# Refining an antibody Fv against a Maridesulfovibrio CULT domain

The target is a CULT domain-containing protein from Maridesulfovibrio, or possibly one domain of it. The site combines strands rich in aromatic side chains with their neighbouring loops. All structures and binding outcomes here come from computation, not measurement.

Target: MNNLSHPTAMSLLKTARDTNSSVRNGLQDDSELNTSKYEQFIICKECEHKLTKPTFAIQVNDSHEHSFFNPHGYVFQLRCFSNASGCLTEGPPSSEFTWFSGYSWQITFCGKCFSHLGWKFTSDSNSFFGLIKDKIKNSAK

Starting Fv: VH: EVKLLESGGGLVKPGGSLKLSCTASGINVEKNLMSWVRQIPEKRLEWVASIRGEDNRNYPDSVAGRFTISRDNVRNILYLQMSSLRSEDTALYYCARLGSTDYWGQGTLVTVSS VL: DIVMTQAAFSNPVTLGTSASISCRSTKSHLEHLGVALLYWYLQKPGQSPQLLIYQLKYRASGVPNRFSSSGSGTDFTLRISRVEAEDVGVYYCAQQDGQRRTFGGGTKLEIK

Structure prediction before any mutation:
Amino acid sequence: MNNLSHPTAMSLLKTARDTNSSVRNGLQDDSELNTSKYEQFIICKECEHKLTKPTFAIQVNDSHEHSFFNPHGYVFQLRCFSNASGCLTEGPPSSEFTWFSGYSWQITFCGKCFSHLGWKFTSDSNSFFGLIKDKIKNSAK
Amino acid sequence: EVKLLESGGGLVKPGGSLKLSCTASGINVEKNLMSWVRQIPEKRLEWVASIRGEDNRNYPDSVAGRFTISRDNVRNILYLQMSSLRSEDTALYYCARLGSTDYWGQGTLVTVSS
Amino acid sequence: DIVMTQAAFSNPVTLGTSASISCRSTKSHLEHLGVALLYWYLQKPGQSPQLLIYQLKYRASGVPNRFSSSGSGTDFTLRISRVEAEDVGVYYCAQQDGQRRTFGGGTKLEIK
Repeated sequence: MNNLSHPTAMSLLKTARDTNSSVRNGLQDDSELNTSKYEQFIICKECEHKLTKPTFAIQVNDSHEHSFFNPHGYVFQLRCFSNASGCLTEGPPSSEFTWFSGYSWQITFCGKCFSHLGWKFTSDSNSFFGLIKDKIKNSAK
Repeated sequence: EVKLLESGGGLVKPGGSLKLSCTASGINVEKNLMSWVRQIPEKRLEWVASIRGEDNRNYPDSVAGRFTISRDNVRNILYLQMSSLRSEDTALYYCARLGSTDYWGQGTLVTVSS
Repeated sequence: DIVMTQAAFSNPVTLGTSASISCRSTKSHLEHLGVALLYWYLQKPGQSPQLLIYQLKYRASGVPNRFSSSGSGTDFTLRISRVEAEDVGVYYCAQQDGQRRTFGGGTKLEIK
């Protein structure tokens, strides 16, 4: 397991424990492991760099997918992952306008082409990646 | 301390070739996004090449097909091979690591003149 | 293609007062959540460019807090409170798009 995204120790806001209780590994179903014989990846849509795997998909606040608006009305659809070793995270953690209560965020890029792919969210006890659905895809079969 | 030192600039005629070098210390060129940025003698800064990893090279249209960025990971040296040089390629060429922390060399001057 | 536009000169300022430098982008990925991929550089006479601000609002290491940046969409401003003599130079904005960095034409800070 490649762990490129070790978070900073910073926490700006801790308001709820829903993140801990709602973060669930998608690998809990053994039948899911058996269906991965062809080894799928989640890859960058722009350059096809391997970012993460479907087996790292998680639920945050009881959902794997989330839709959020920015101040300009742009809608981001995010998918949540526990690990994204193909990504590069930069900058200090910030809680400004965070979409996940109790988490600070850091901008996250494709490790190969540097396309903006989403954010790493970090709390006192946990971290995960919210990747923009429109910028990632499953690898070909 | 990070240091980037460019060399290999000089006077060259249009259509000619030149290879620039950037010797790096304090950072690993293999593990960083390394770039060449040129400055036209009056003002303008222009990104002209970047490399990350083995095969991830990028160029603007203004130099694509004429410039090639490469590196020697053992000697920790970044290169810019320039060919089919034109007068508009006359500039001070900086080696740089760009990101949330930037490092810049002092630049090496390339003059393309008949 | 992204174009970054700056006036070539700032309004002249008296030492100890505030200065503002504007930058406009034609189109960008700066509209993503909480992150504008906008950068500010200072090039002092005879020196290489020096990063001042990254990702719109974060000061680079060693940059005093009298430098700040704001803006959204296509319009961005670098503000220098209490301008000092060593702030003289040319200020460039730049926008990141993947690996490329597109620079503005630069704005020269003038002191009265």

Numbering is sequential along each chain rather than following an antibody scheme. Binder residues are labelled heavy-chain or light-chain; unlabelled residues are the target's.

Initially, the heavy chain meets K112 and F114. Light-chain CDR-L1 lies against W99, W105, I107, F109 and W119, while CDR-L2 reaches P92 and E96.

## Trial 1: heavy-chain N56→Y and S100→D

Heavy-chain N56, in CDR-H2, packs against K112 and hydrogen-bonds to its backbone. Heavy-chain S100, in CDR-H3, only grazes E90 and G91. The double variant shows greatly improved predicted binding and becomes the current lead.

The tyrosine gives up the hydrogen bond but covers C47, K112 and C113, and that broader packing may explain the gain. The aspartate rests against E90 despite their like charges, so its contribution is unclear.

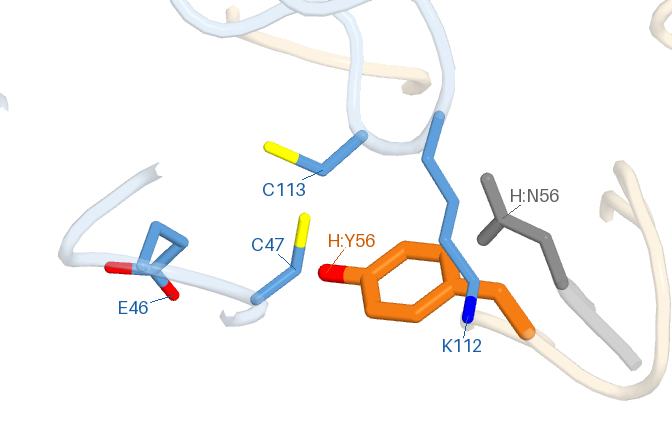
Heavy-chain N56→Y beside C47, K112 and C113, with the old side chain gray, the new one orange and target residues blue. Dashes in these pictures mark polar contacts in a single prediction; only those that persist from model to model count as bonds in the text.

## Trial 2: heavy-chain Y56→L and light-chain L37→F

Heavy-chain Y56 covers C47, K112 and C113; light-chain L37, in CDR-L1, touches I107 and F109. The predicted effect, judged against the current lead, is a large reduction in binding.

The leucine misses C47. The phenylalanine adds H116, but light-chain Q99 loses its backbone bond to C113. Either the missing ring or the added bulk could be responsible.

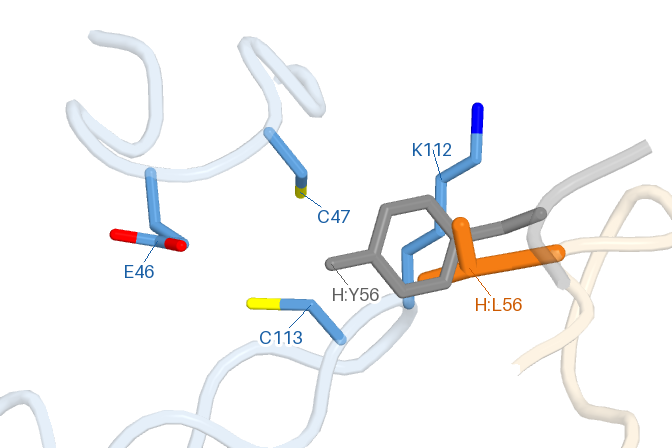
Heavy-chain Y56→L near C47, K112 and C113.

## Trial 3: light-chain Y54→R and Y58→L

Light-chain Y54, a framework residue, brushes G91 and P92, while light-chain Y58 in CDR-L2 packs on P92. Of the current lead and this variant, the lead is by far the better predicted binder.

The arginine remains peripheral, the leucine finds no steady contact, and the pose shifts. Aromatic faces pack well against proline, so removing one probably matters.

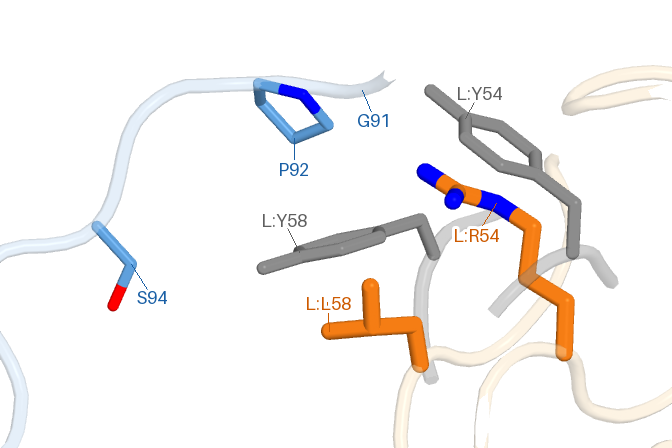
Light-chain Y54→R and Y58→L near G91, P92 and S94.

## Trial 4: light-chain Y54→R and Y58→E

The same tyrosines beside P92 now both become charged. This variant is predicted to be a much weaker binder than the current lead.

The model cannot place it reliably, leaving no contacts to interpret. Because both trials share the arginine, we cannot separate its effect from losing the ring at light-chain 58.

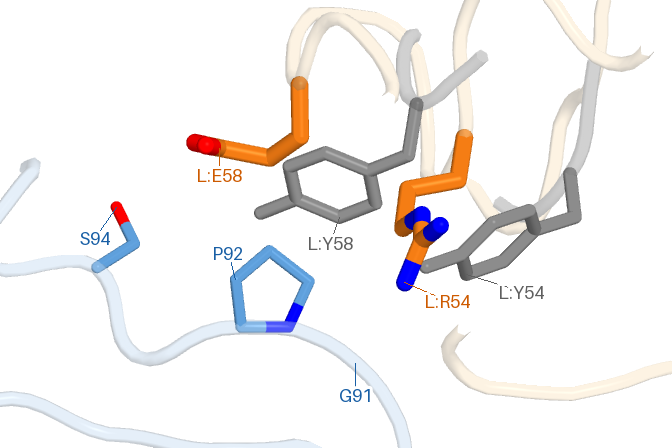
Light-chain Y54→R and Y58→E with G91, P92 and S94.

## Trial 5: heavy-chain Y56→W and D100→V

Heavy-chain Y56 lies across C47, K112 and C113, and heavy-chain D100 against E90. Computationally, this pairing is unfavorable.

Tryptophan and valine keep those partners, and the charge conflict disappears, although light-chain H32 leaves I107. The contacts do not really explain the decline.

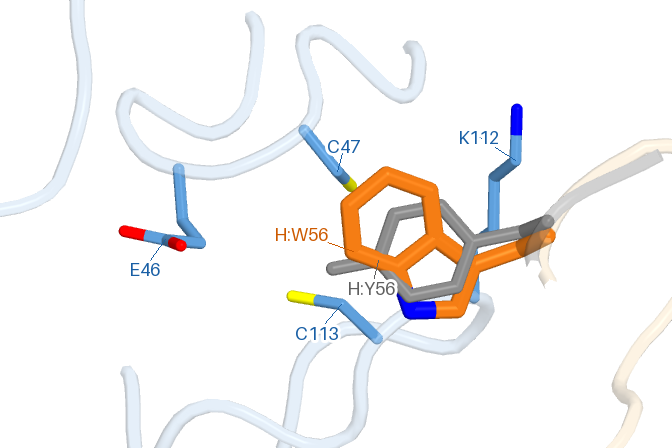
Heavy-chain Y56→W beside C47, K112 and C113.

## Trial 6: heavy-chain Y56→E and light-chain L33→I

Along with the tyrosine over K112, this changes light-chain L33, which sits among F97, W99, W105 and W119. In the modelled complex, the variant binds far less favorably than the current lead.

The isoleucine keeps those aromatics and adds F121. The glutamate loses C47 and forms no salt bridge with K112, suggesting that opposite charge is a poor substitute for ring packing here.

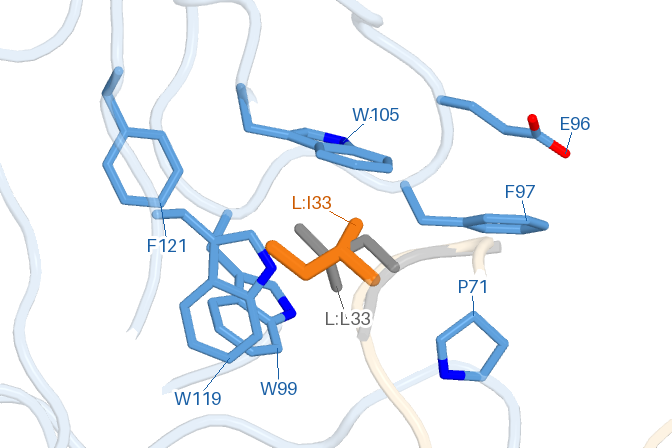
Light-chain L33→I among F97, W99, W105, W119 and F121.

## Trial 7: light-chain L30→D, E31→V and Y58→W

Light-chain L30 touches H72 and bonds to N70 through its backbone, light-chain E31 makes only glancing contacts, and light-chain Y58 rests on P92. The variant shows essentially unchanged predicted binding, so the lead stays.

The aspartate meets Y74, the valine's backbone takes over the N70 bond, and the tryptophan spans P92 and S94. This edge of CDR-L1 seems adaptable, though gains and losses could be cancelling.

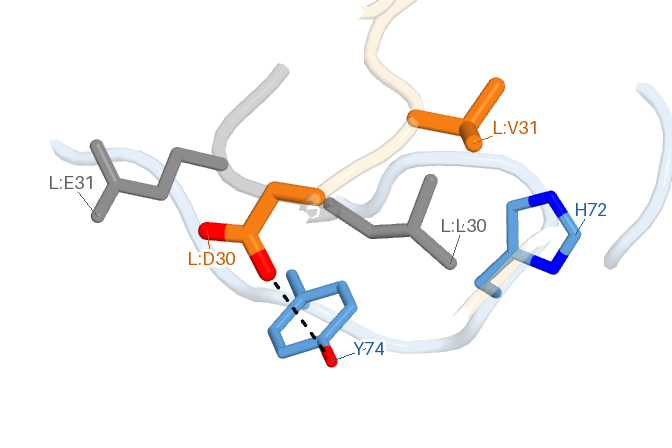
Light-chain L30→D and E31→V near H72 and Y74, with the old binder laid onto the new pose.

## Trial 8: heavy-chain Y56→P and D100→L

These mutations replace the ring over K112 and C113 and the acid against E90. Their computed effect is a large reduction in binding.

No dependable pose emerges. Proline removes the ring and restricts the backbone, possibly distorting CDR-H2, but the leucine may contribute too.

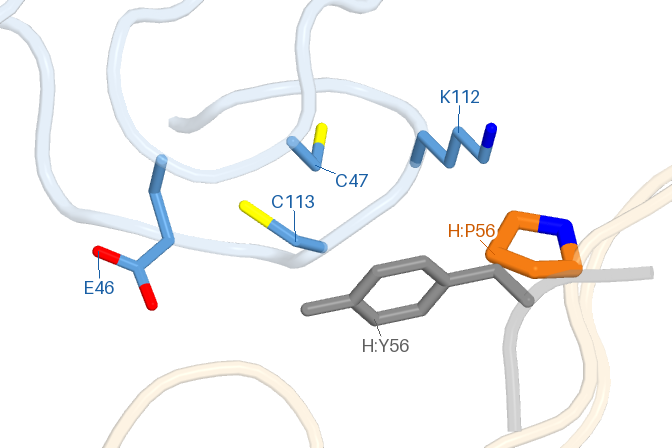
Heavy-chain Y56→P with C47, K112 and C113.

## Trial 9: heavy-chain L33→I and D100→G

Heavy-chain L33, in CDR-H1, packs against F114, and heavy-chain D100 against E90. Between the variant and the current lead, the prediction favors the lead.

The isoleucine keeps F114 and the glycine's backbone bonds to E90, but heavy-chain R52 comes off F114. Earlier branching in isoleucine might disturb that packing. Again, a variant without the charge conflict fares worse.

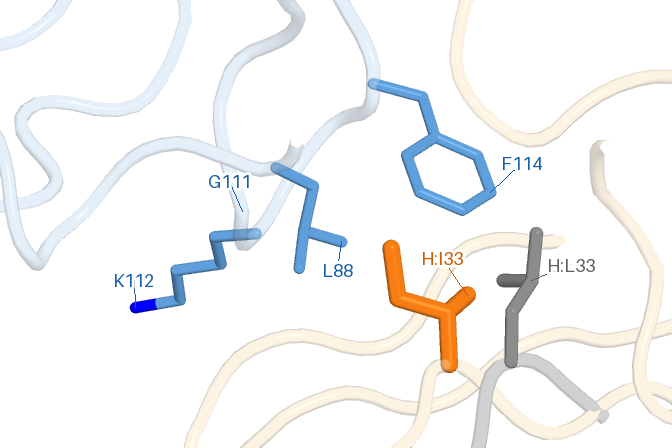
Heavy-chain L33→I near L88, K112 and F114.

## Trial 10: heavy-chain R52→T and light-chain Q99→V

Heavy-chain R52 bonds to the G111 backbone and touches K112 and F114. Light-chain Q99, in CDR-L3, bonds to the K112 and C113 backbone. The variant is a stronger predicted binder and becomes the current lead.

The threonine bonds to the K112 backbone while keeping both packing partners, the valine meets F114, and heavy-chain E54 settles against H49 and K112. Compact side chains may fit this loop better, and removing a positive charge beside lysine could help.

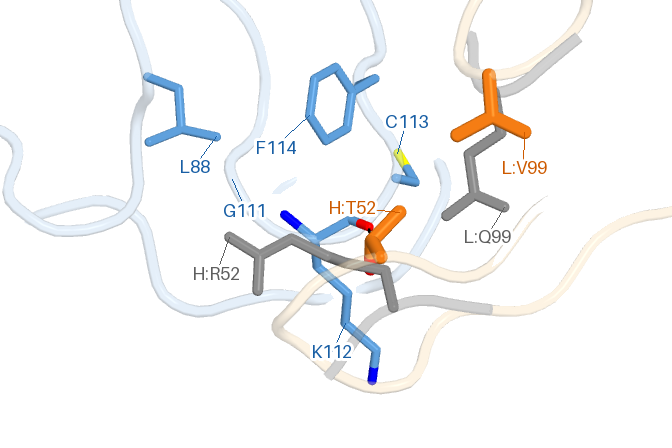
Heavy-chain R52→T and light-chain Q99→V around G111, K112, C113 and F114.

## Trial 11: light-chain E31→V, V35→A and Y58→F

Light-chain E31 skims N70 and F76, light-chain V35 touches W105, and light-chain Y58 lies on P92. The combination is predicted to be favorable and is carried forward as the current lead.

The valine stays marginal, the alanine retains W105, and the phenylalanine reaches P92, S94 and W105. Trimming light-chain 35 plausibly lets the ring approach the tryptophan, although no mutation is isolated.

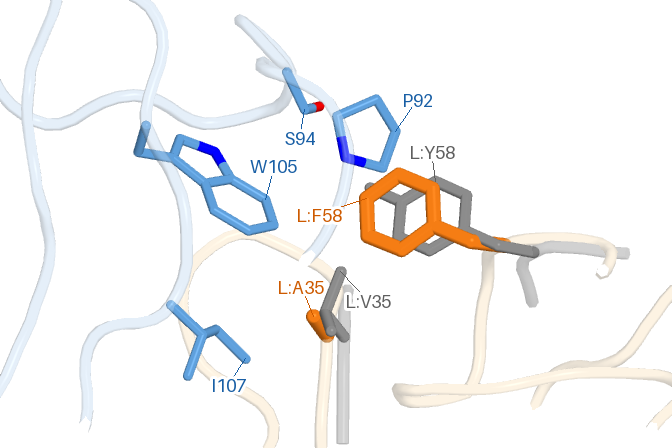
Light-chain V35→A and Y58→F near P92, S94 and W105.

## Trial 12: heavy-chain Y56→R and light-chain F58→L

Heavy-chain Y56 now covers K112 and C113, while light-chain F58 spans P92, S94 and W105. In the model, the variant binds much less favorably than the current lead.

The arginine keeps only K112, the leucine only P92, and heavy-chain T52 loses its hydrogen bond. Both rings seem to provide coverage that these replacements lack, and arginine brings a like charge to the lysine.

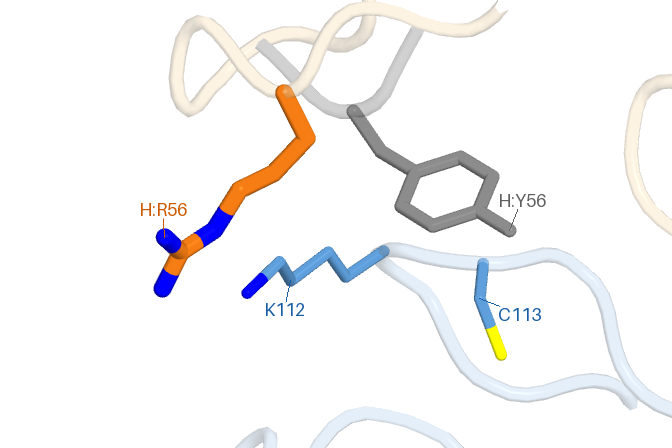
Heavy-chain Y56→R beside K112 and C113.

## Trial 13: heavy-chain T52→F and D100→L

Heavy-chain T52 bonds to the K112 backbone and touches F114. Heavy-chain D100, still against E90, now bonds to the G91 backbone. The variant shows reduced predicted binding.

The phenylalanine packs on L88 and F114, the leucine on E90 and G91. Neither side chain can hydrogen-bond, and heavy-chain E54 loses H49 and K112, so added hydrophobic bulk apparently fails to compensate.

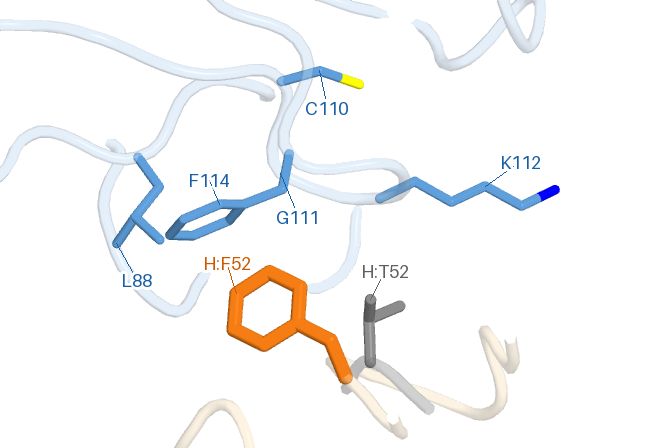
Heavy-chain T52→F near L88, K112 and F114.

## Trial 14: light-chain V31→I and V99→T

Light-chain V31 hardly reaches N70 and P71; light-chain V99 rests on F114. The predicted effect is neutral, and the lead stays.

The isoleucine picks up I107 and H116 without evident benefit. Threonine, shaped much like valine, keeps F114, suggesting that shape matters more than strict hydrophobicity there.

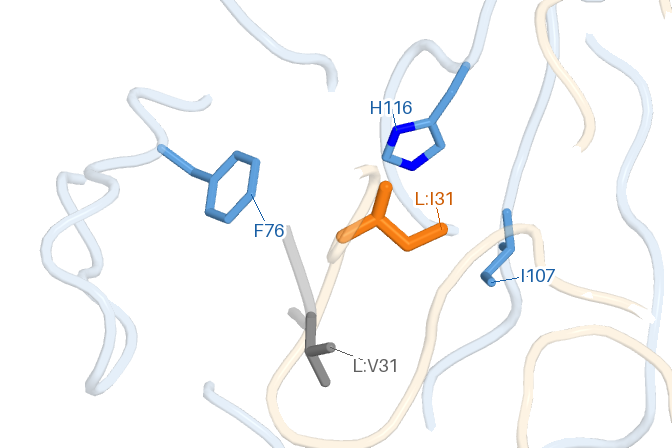
Light-chain V31→I near F76, I107 and H116, with the old binder laid onto the new pose.

## Trial 15: heavy-chain D100→L, light-chain L33→F and L37→G

Heavy-chain D100 meets E90 and G91, light-chain L33 occupies the aromatic cluster, and light-chain L37 covers I107 and F109. Of the two designs, the current lead is predicted to bind far better.

The new leucine keeps only E90, and the glycine holds nothing steadily. The phenylalanine touches P71 and F97 but none of the tryptophans, as though it cannot enter the cluster. Lost hydrophobic packing probably dominates.

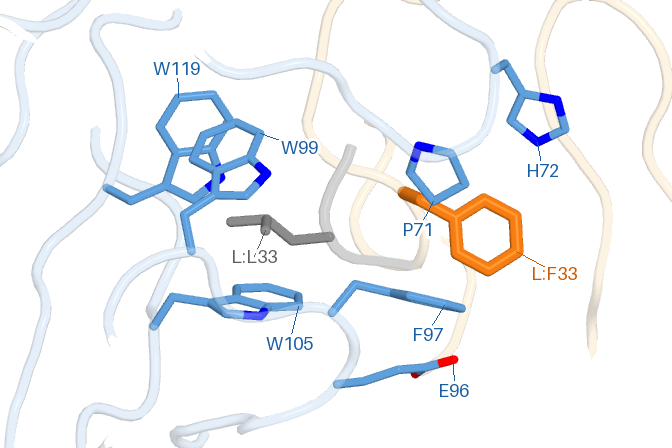
Light-chain L33→F with P71, F97, W99, W105 and W119.

## Trial 16: light-chain H32→M and G98→S

Light-chain H32 bonds to N70 and packs on F76 and W119; light-chain G98 only skirts C113, F114 and S115. The variant is about equal in predicted binding and is not kept.

The methionine trades the N70 bond for contact with W99, while the serine bonds to the C113 backbone. These exchanges may simply balance.

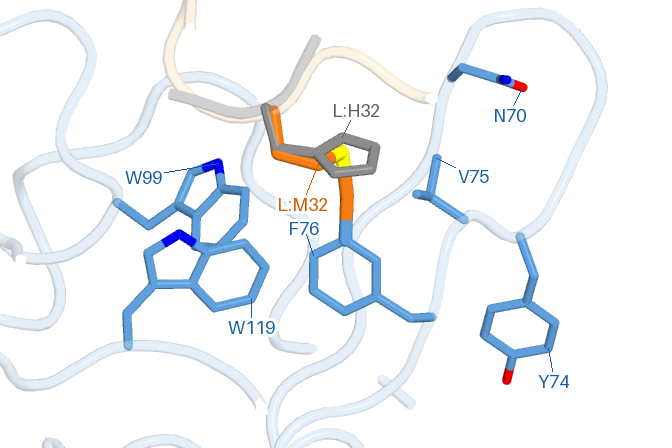
Light-chain H32→M near N70, F76, W99 and W119.

## Trial 17: light-chain G34→D, G98→E and V99→P

Light-chain G34 grazes F97, light-chain G98 borders the F114 loop, and light-chain V99 packs on F114 itself. The computed result is strongly unfavorable.

The aspartate touches F97 but approaches negatively charged E96. The glutamate meets S115, the proline largely withdraws from F114, and light-chain F58 loses S94 and W105. Repulsion and stiffer loops are both plausible causes.

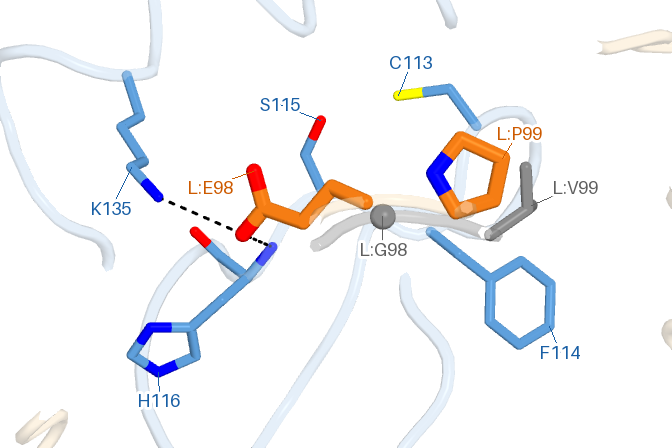
Light-chain G98→E and V99→P near C113, F114 and S115.

## The final design

The best design comes from trial 11, carrying heavy-chain R52→T, N56→Y and S100→D with light-chain E31→V, V35→A, Y58→F and Q99→V. Its interface is confidently modelled, and its predicted binding far exceeds the starting Fv's.

Final Fv: VH: EVKLLESGGGLVKPGGSLKLSCTASGINVEKNLMSWVRQIPEKRLEWVASITGEDYRNYPDSVAGRFTISRDNVRNILYLQMSSLRSEDTALYYCARLGDTDYWGQGTLVTVSS VL: DIVMTQAAFSNPVTLGTSASISCRSTKSHLVHLGAALLYWYLQKPGQSPQLLIYQLKFRASGVPNRFSSSGSGTDFTLRISRVEAEDVGVYYCAQQDGVRRTFGGGTKLEIK

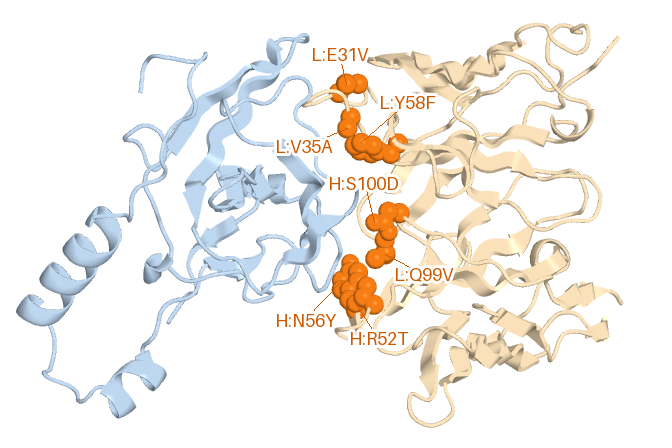
The whole final complex, with the target pale blue, the binder pale orange and side chains that differ from the start as orange spheres.

## What this target wants

Mutations always came in groups, so individual preferences remain inferences. The predictions favor tyrosine at heavy-chain 56 over K112 and C113, and an aromatic ring at light-chain 58 over P92, with phenylalanine beside light-chain A35 faring best. Leucines at light-chain 33 and 37 suit the tryptophan cluster and the I107/F109 surface, while light-chain K57 pairs with E96 in a salt bridge.

Around K112 and F114, the models prefer compact partners: a hydrogen-bonding threonine at heavy-chain 52, leucine at heavy-chain 33, and valine or threonine at light-chain 99. Heavy-chain D100 is worth keeping despite neighbouring E90, since every variant replacing it is predicted to bind worse. Light-chain 30 to 32 appear more forgiving.

The predictions argue against stripping either key ring, placing arginine at light-chain 54, resizing the CDR-L1 leucines, introducing proline into the contact loops, or adding an acid beside E96.